User: A loop arginine on the chemotaxis protein CheW sits against acidic residues of my antibody Fv. What else does this site want?

CheW: MERQVVVFELANEQYGVDISTVEGIIKLQTITRMPQAPAYVEGVTNLRGNVVPVIDLRTRFDLPKVEPTHDTRIVVAYMDHSKVGMVVDAVSQVLVVPEDAIEPPPPMVTTINSAFITGIAKLQNQLVILLDLGEVLSIQERKELQAIA

Starting Fv: VH: DVQLQESGPSLVKPSQTLSLTCSVTGDDVESFFNSWIRKFPGNRLEYMGYVFPEDTTLYNPSLKSRISITRDTSKNQYYLDLNSVTTEDTATYYCANRMDTYWGQGTLVTVSA VL: DIVLTQSPATLSVTPGNSVSLSCRASQSVSKKLHWYQQKSHESPRLLIKFADQLESGIPSRFSGSGSGTDFTLSINSVETEDFGMYFCQQLKSSPPTFGGGTKLEIK

Folding the sequences together gives this model.
Amino acid sequence: MERQVVVFELANEQYGVDISTVEGIIKLQTITRMPQAPAYVEGVTNLRGNVVPVIDLRTRFDLPKVEPTHDTRIVVAYMDHSKVGMVVDAVSQVLVVPEDAIEPPPPMVTTINSAFITGIAKLQNQLVILLDLGEVLSIQERKELQAIA
Amino acid sequence: DVQLQESGPSLVKPSQTLSLTCSVTGDDVESFFNSWIRKFPGNRLEYMGYVFPEDTTLYNPSLKSRISITRDTSKNQYYLDLNSVTTEDTATYYCANRMDTYWGQGTLVTVSA
Amino acid sequence: DIVLTQSPATLSVTPGNSVSLSCRASQSVSKKLHWYQQKSHESPRLLIKFADQLESGIPSRFSGSGSGTDFTLSINSVETEDFGMYFCQQLKSSPPTFGGGTKLEIK
Repeated sequence: MERQVVVFELANEQYGVDISTVEGIIKLQTITRMPQAPAYVEGVTNLRGNVVPVIDLRTRFDLPKVEPTHDTRIVVAYMDHSKVGMVVDAVSQVLVVPEDAIEPPPPMVTTINSAFITGIAKLQNQLVILLDLGEVLSIQERKELQAIA
Repeated sequence: DVQLQESGPSLVKPSQTLSLTCSVTGDDVESFFNSWIRKFPGNRLEYMGYVFPEDTTLYNPSLKSRISITRDTSKNQYYLDLNSVTTEDTATYYCANRMDTYWGQGTLVTVSA
Repeated sequence: DIVLTQSPATLSVTPGNSVSLSCRASQSVSKKLHWYQQKSHESPRLLIKFADQLESGIPSRFSGSGSGTDFTLSINSVETEDFGMYFCQQLKSSPPTFGGGTKLEIK
């Protein structure tokens, strides 16, 4: 069995999410800042008439903020029942990953809380940190995003 | 309001290349999944493949040597080329978008001498 | 390839009654399973995504359940416009695959 994984970059690390949860990848566009939103919420954006909350993954993962570049993208995906945008440094590729190339996360993944990491894909000379988008936010945080949207 | 429309020939001779166009309105082909799916007589559906942002493609292994899915973002269209067709490629061909949420009307393609 | 087996192949029902359609996967697909409806002369219409999430604009009489290998589409109080073909699709493993379909017809 193989997985298809969308690979994106944050702070020179490669992360992957299951392609079946990704709706699209768009160039950075105007994001309307929401007063009193949590720090990890960049704001909202209009996607074809729908108001979609946009999450700053660098802030959510406690990584230093950077200025956007021409490579900056918004990954539009489902976190459980909610459609959200995620600002990422770049989207590099889609990988087909055999299940036997996926190892359990080591106990000491230094830059990310392990609660939402499902595995490490070991491909050639690169490691891709696999995420479960449904676990990136707590139950309470997901409720807060639903109220915004 | 996303709409997809298939266009192309309804009759193709064996050994030729089947070429279809999907015209998309309401979304940019650059940003989303652009799939081809076909339905054979007898109601069997087969996922043929897709093109994804950054021109990444994935093809059904059963078709890999014969299929090409490409796009033209300036026309907001994407395309299916299926080489060396046989009568077994007779099917209704659908284009689909946004993880197969939006489908075109379908176009019947008959492969016959 | 992951094989999806739908049963029954044909289901006859009187409008107003409720039905359940089965989809069984040859391997676990977690919740990465969608349900489509296709009426005569129409394209497939997405009903349920990710096993149990009702697509916007789909009547609430449709619901989905299941995880892993066994999935069910339920239609509470079938209406005359519900007759047609129903397909499941898995998106866990490449290539995505479809079930053989269940025909829902008037009794």

Expert: Every structure and outcome here is a prediction, with no measured affinity behind it. Numbering is sequential along each chain; antibody residues are marked heavy or light, and the rest, like that arginine, R48, are CheW's. Each round mutates the baseline, the best design so far.

User: Does heavy D27->E/light L91->Q improve binding?

Expert: Heavy D27 forms a salt bridge with R48, and light L91 grazes S20. Predicted binding is worse. The bridge survives and the glutamine only brushes D18 and S20, so the contacts offer no clear explanation.

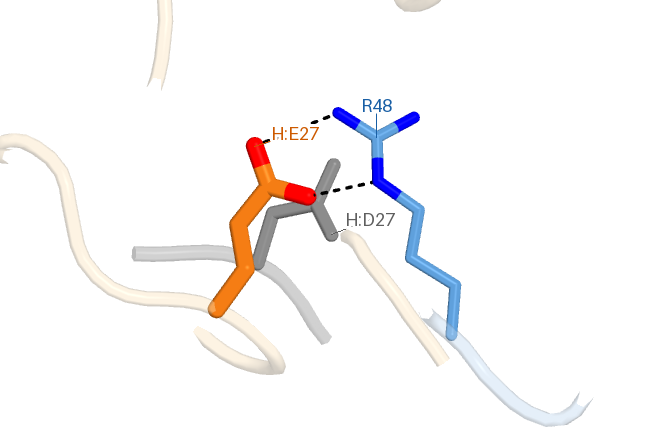
Heavy D27->E beside R48, with the old side chain gray, the new orange and the target blue. The close-ups each come from a single predicted structure, whose polar contacts are dashed; the discussion ignores those that don't recur across predictions.

User: Could heavy G26->P/F32->P/P53->R/E54->D tighten the hold?

Expert: In order, these hydrogen-bond through the backbone to R48, rest on E23 and G24, cover I25, and graze R73. The modelled hold is far looser. No reliable pose emerges; moving prolines around may distort the loops.

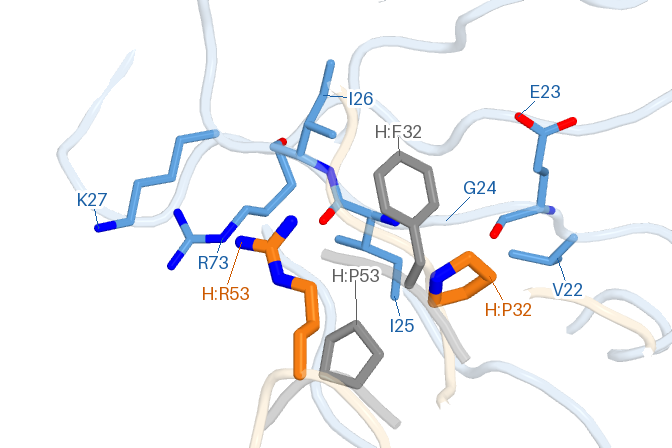
Heavy F32->P/P53->R, laid onto the earlier pose, near E23, G24, I25 and R73.

User: With heavy G26->E/S31->K/P53->T/light F50->Y, should we expect improvement?

Expert: Heavy G26 meets R48, heavy S31 pairs backbones with I25, heavy P53 covers I25, and light F50 lies against S20, T21 and Y78. Expect a steep decline. The placement becomes uncertain, leaving the cause unresolved.

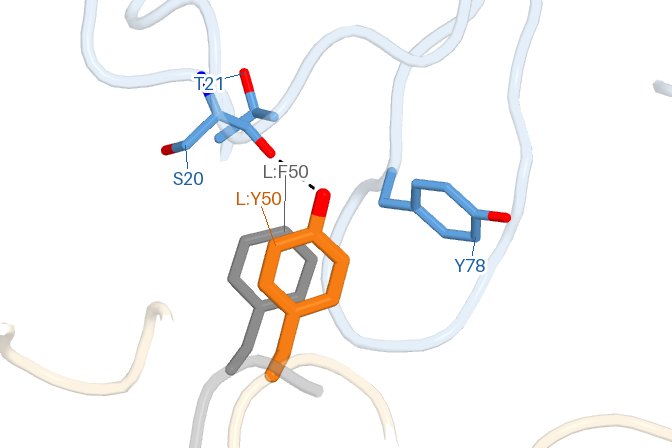
Light F50->Y with S20, T21 and Y78.

User: My budget covers only improvements. Does heavy D28->E/F32->Y qualify?

Expert: The aspartate pairs with R48, and the phenylalanine rests on E23 and G24. It doesn't qualify; predicted binding is flat. Tyrosine keeps that packing while glutamate loses the bridge, suggesting this particular bridge is dispensable.

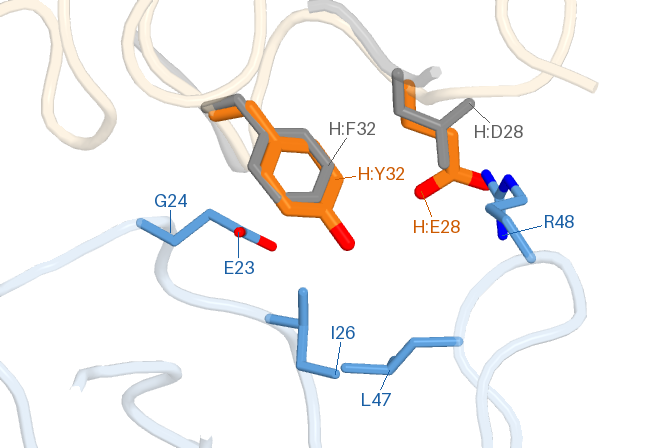
Heavy D28->E/F32->Y near E23, G24 and R48.

User: Quick question: does heavy S31->N/light S28->D/K32->R/F50->D bind better?

Expert: Heavy S31 pairs with I25, light S28 has no steady partner, light K32 bonds to D18 and S20, and light F50 covers S20, T21 and Y78. No, computed binding is far worse. Asparagine and arginine preserve their predecessors' bonds, but light D50 merely skims S20. Lost aromatic packing is a plausible cause.

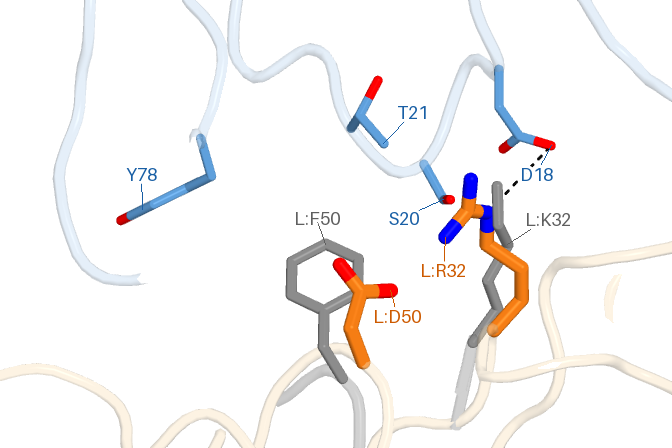
Light K32->R/F50->D with D18, S20, T21 and Y78.

User: Could heavy D27->N/E54->D give a firmer grip?

Expert: Heavy D27 bridges to R48, while heavy E54 brushes R73. The predicted grip is much weaker, with no dependable pose. Removing a charge beside R48 may contribute, though neither mutation is isolated.

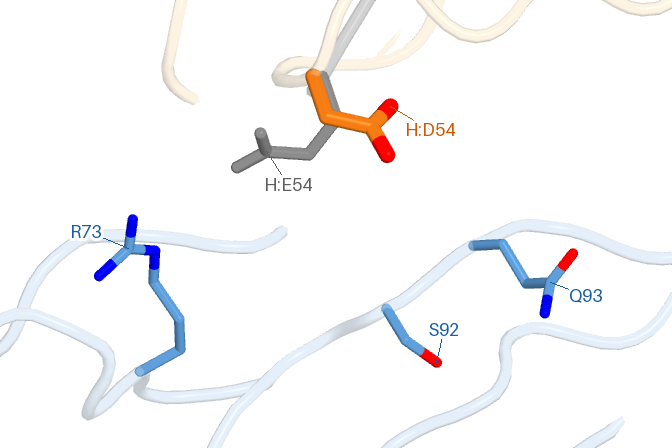
Heavy E54->D near R73, S92 and Q93.

User: Should we expect gains from heavy G26->A/D27->N/E54->R/light S28->I?

Expert: The first two positions engage R48, the third grazes R73, and the fourth has no stable contact. No, expect a decline. Alanine keeps the backbone bond and arginine reaches V91's backbone, but asparagine reduces the R48 salt bridge to a hydrogen bond, possibly weakening the attraction.

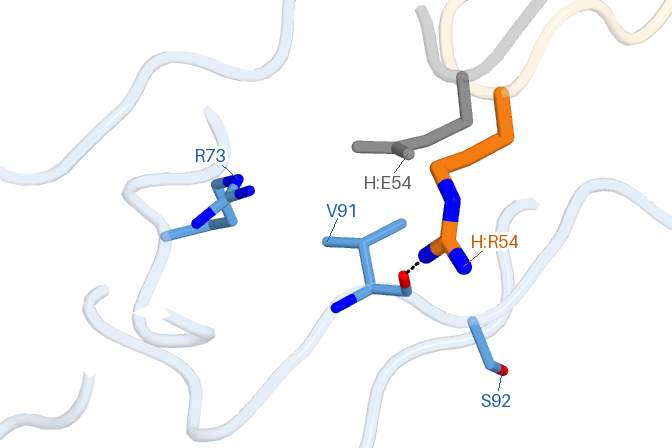
Heavy E54->R near R73, V91 and S92.

User: Is heavy S31->G/R98->M/light S93->G/S94->D worth my budget?

Expert: Heavy S31 pairs with I25, and heavy R98 bridges to E23 near the likewise positive R48 and K83. Light S93 skims M1 and E2; light S94 hydrogen-bonds to Q4. It isn't; predicted binding drops. The I25 pairing persists, but methionine leaves E23 and aspartate only brushes Q4. Those losses probably outweigh any relief from repulsion.

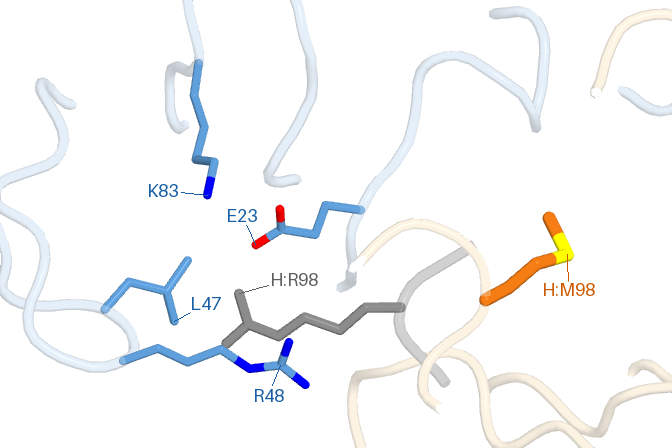
Heavy R98->M with E23, L47, R48 and K83.

User: Does heavy E54->I/R98->N/light L91->M/K92->Y bind CheW better?

Expert: Heavy R98 holds E23; the others have glancing contacts, heavy E54 with R73, light L91 with S20, and light K92 with E2 and E99. No, modelled binding stays about the same. Isoleucine settles against Q93, while asparagine touches E23 and hydrogen-bonds to R48, perhaps offsetting the lost salt bridge.

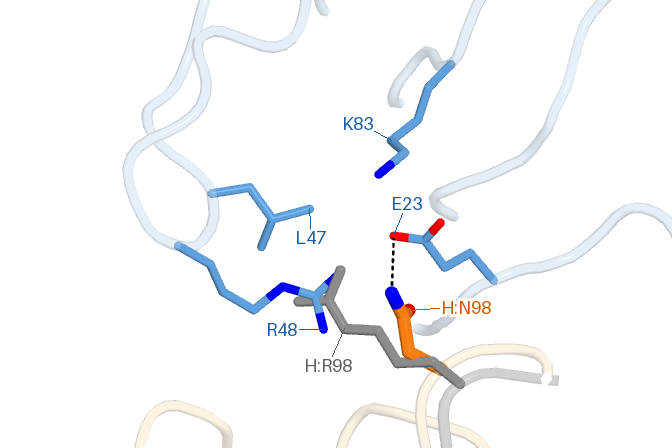
Heavy R98->N with E23, L47, R48 and K83.

User: Could heavy L58->Y/M99->I/light L91->V/K92->Y hold more tightly?

Expert: Heavy L58 skims Q4, heavy M99 rests on S20, light L91 grazes S20, and light K92 brushes E2 and E99. Yes, the predicted hold is tighter, making this the baseline. Heavy Y58 now lies against Q4, heavy I99 against E23 and Y78, light V91 against S20, and light Y92 against M1. Light S94 also pairs backbones with E2. Closer packing probably helps, though the mutations share the credit.

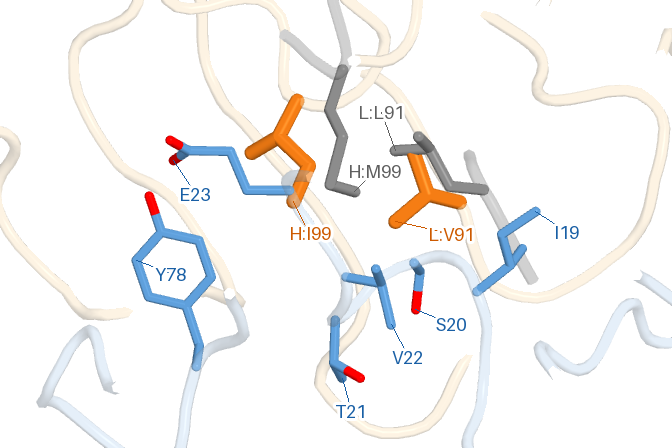
Heavy M99->I/light L91->V near S20, E23 and Y78.

User: If we introduce heavy G26->P/D27->N/light F50->N/S94->G, should binding improve?

Expert: Heavy G26 now only grazes R48, which heavy D27 bridges. Light F50 covers S20, T21 and Y78, and light S94 bonds to E2 and Q4. Expect weaker binding. Both heavy positions release R48, light N50 just skims S20, and glycine keeps only the E2 bond. Any of these losses could matter.

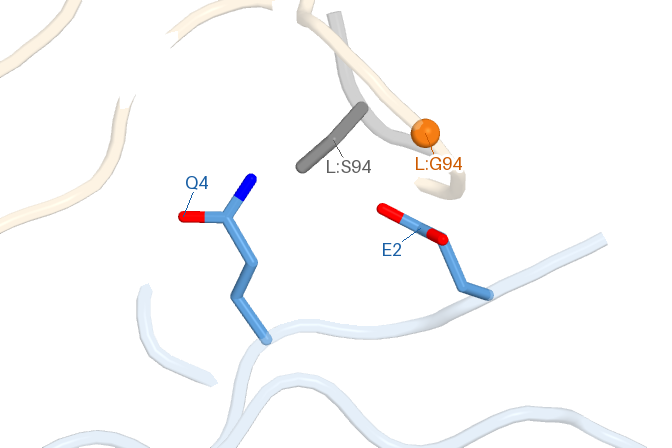
Light S94->G beside E2 and Q4.

User: Does heavy Y58->F/light S94->K qualify for funding?

Expert: Both residues contact Q4, and the serine also pairs with E2. It doesn't; computed binding falls sharply. Lysine still bonds to Q4, but the E2 pairing disappears and phenylalanine loses steady contact. The missing hydroxyls or lysine's bulk may unsettle this corner.

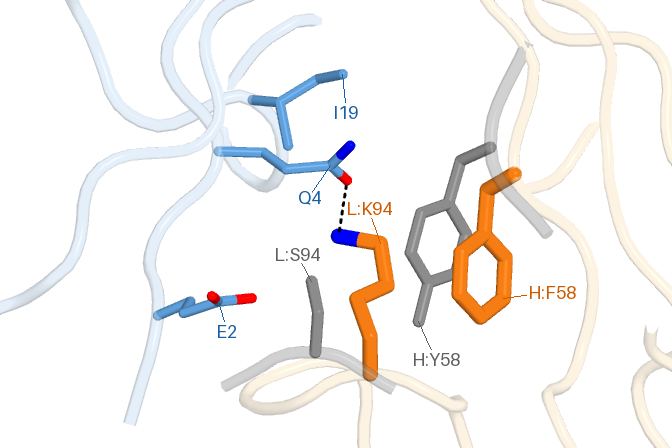
Heavy Y58->F/light S94->K near E2, Q4 and I19.

User: Does heavy D27->E/Y58->M/light K32->N/V91->Y make binding better?

Expert: In order, these bridge to R48, lean on Q4, bond to D18 and S20, and touch S20. No, predicted binding worsens. The R48 bridge remains, but the D18 bridge goes, methionine and tyrosine make only glancing contacts, and light S94 loses its bonds. The lost charge pair and a looser fit around Q4 are likely contributors.

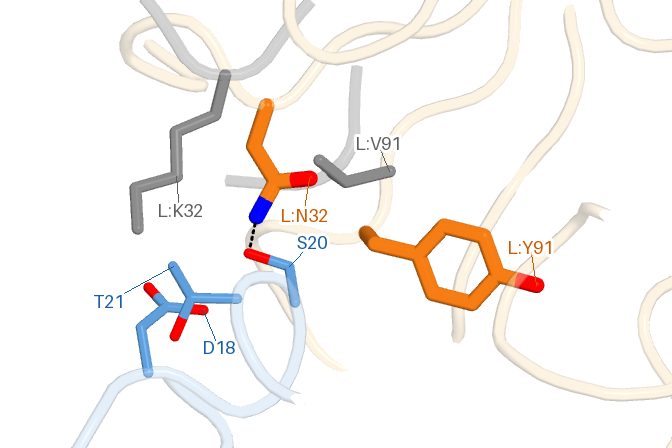
Light K32->N/V91->Y near D18, S20 and T21.

User: Could heavy S31->D/T56->D/light Q53->V/P96->W strengthen the hold?

Expert: Heavy S31 pairs with I25, heavy T56 rests on V94, light Q53 meets H81 and D80's backbone, and light P96 lacks a steady partner. Yes, the modelled hold tightens, and this becomes the baseline. Heavy D31 keeps I25 while adding I26 packing and an R48 salt bridge. Heavy D56 hydrogen-bonds to V94's backbone, valine retains H81, and tryptophan reaches I19. Matching charge and added hydrophobic contact may both help.

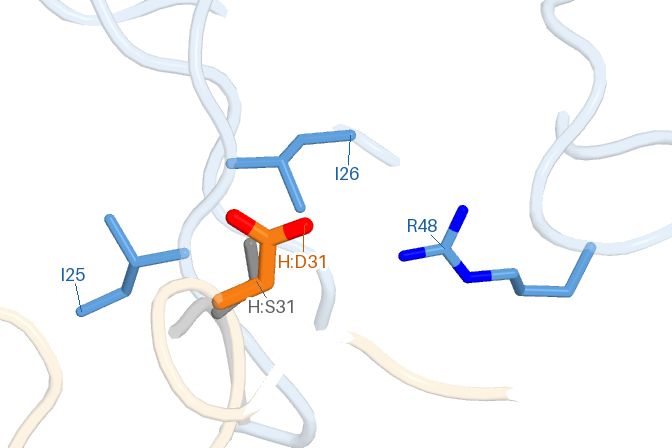
Heavy S31->D with I25, I26 and R48.

User: Should we expect improvement from heavy E54->T/D100->G?

Expert: In this baseline, heavy E54 forms a salt bridge with R73; heavy D100 has no lasting target contact. Yes, improvement is expected, and both mutations carry forward. Threonine nestles against Q93, and although glycine makes no steady contact, neighbouring heavy I99 regains Y78, lost in the previous round. The loops may settle more comfortably.

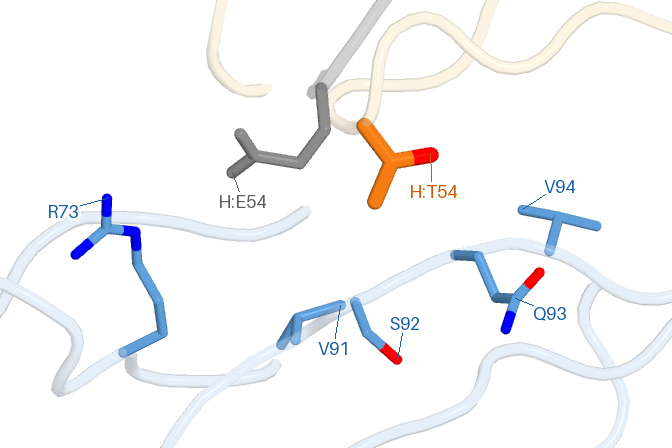
Heavy E54->T near R73, Q93 and V94.

User: Which design leads overall?

Expert: That latest baseline is predicted to bind far better than the start, with a confidently modelled interface. It carries heavy S31->D/E54->T/T56->D/L58->Y/M99->I/D100->G and light Q53->V/L91->V/K92->Y/P96->W.

Final Fv: VH: DVQLQESGPSLVKPSQTLSLTCSVTGDDVEDFFNSWIRKFPGNRLEYMGYVFPTDDTYYNPSLKSRISITRDTSKNQYYLDLNSVTTEDTATYYCANRIGTYWGQGTLVTVSA VL: DIVLTQSPATLSVTPGNSVSLSCRASQSVSKKLHWYQQKSHESPRLLIKFADVLESGIPSRFSGSGSGTDFTLSINSVETEDFGMYFCQQVYSSPWTFGGGTKLEIK

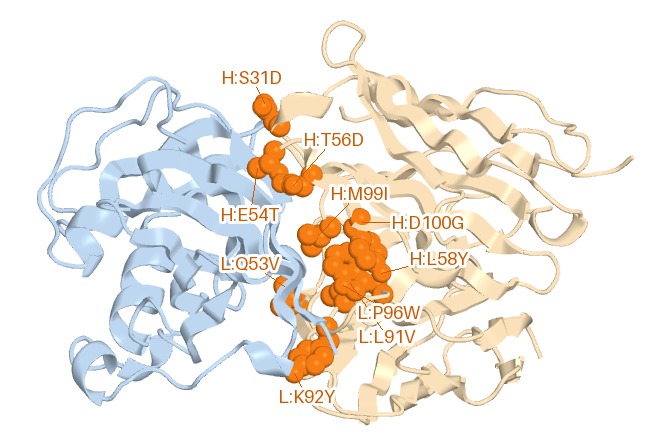
The final complex, with CheW pale blue, the Fv pale orange and changed side chains as orange spheres.

User: So what does CheW want?

Expert: The predictions favor an acidic heavy loop around R48, including heavy D27, with backbone pairing from heavy D31 to I25 and heavy F33 to E23. Aromatics carry much of the packing: heavy F52 on V6, I19, V22, I25 and V94, light W96 on I19, and light F50 on S20, T21 and Y78. Compact, branched heavy I99 and light V91 fit alongside.

They also favor heavy Y50, heavy Y58 and light S94 around Q4, a positive side chain at light 32 for D18, and a polar one at heavy 98 near E23.

Avoid new prolines in the first heavy loop, small polar replacements for light F50, and changes to heavy D27 or light S94. Each accompanies weaker predicted binding, though always with other mutations, so individual blame remains an inference.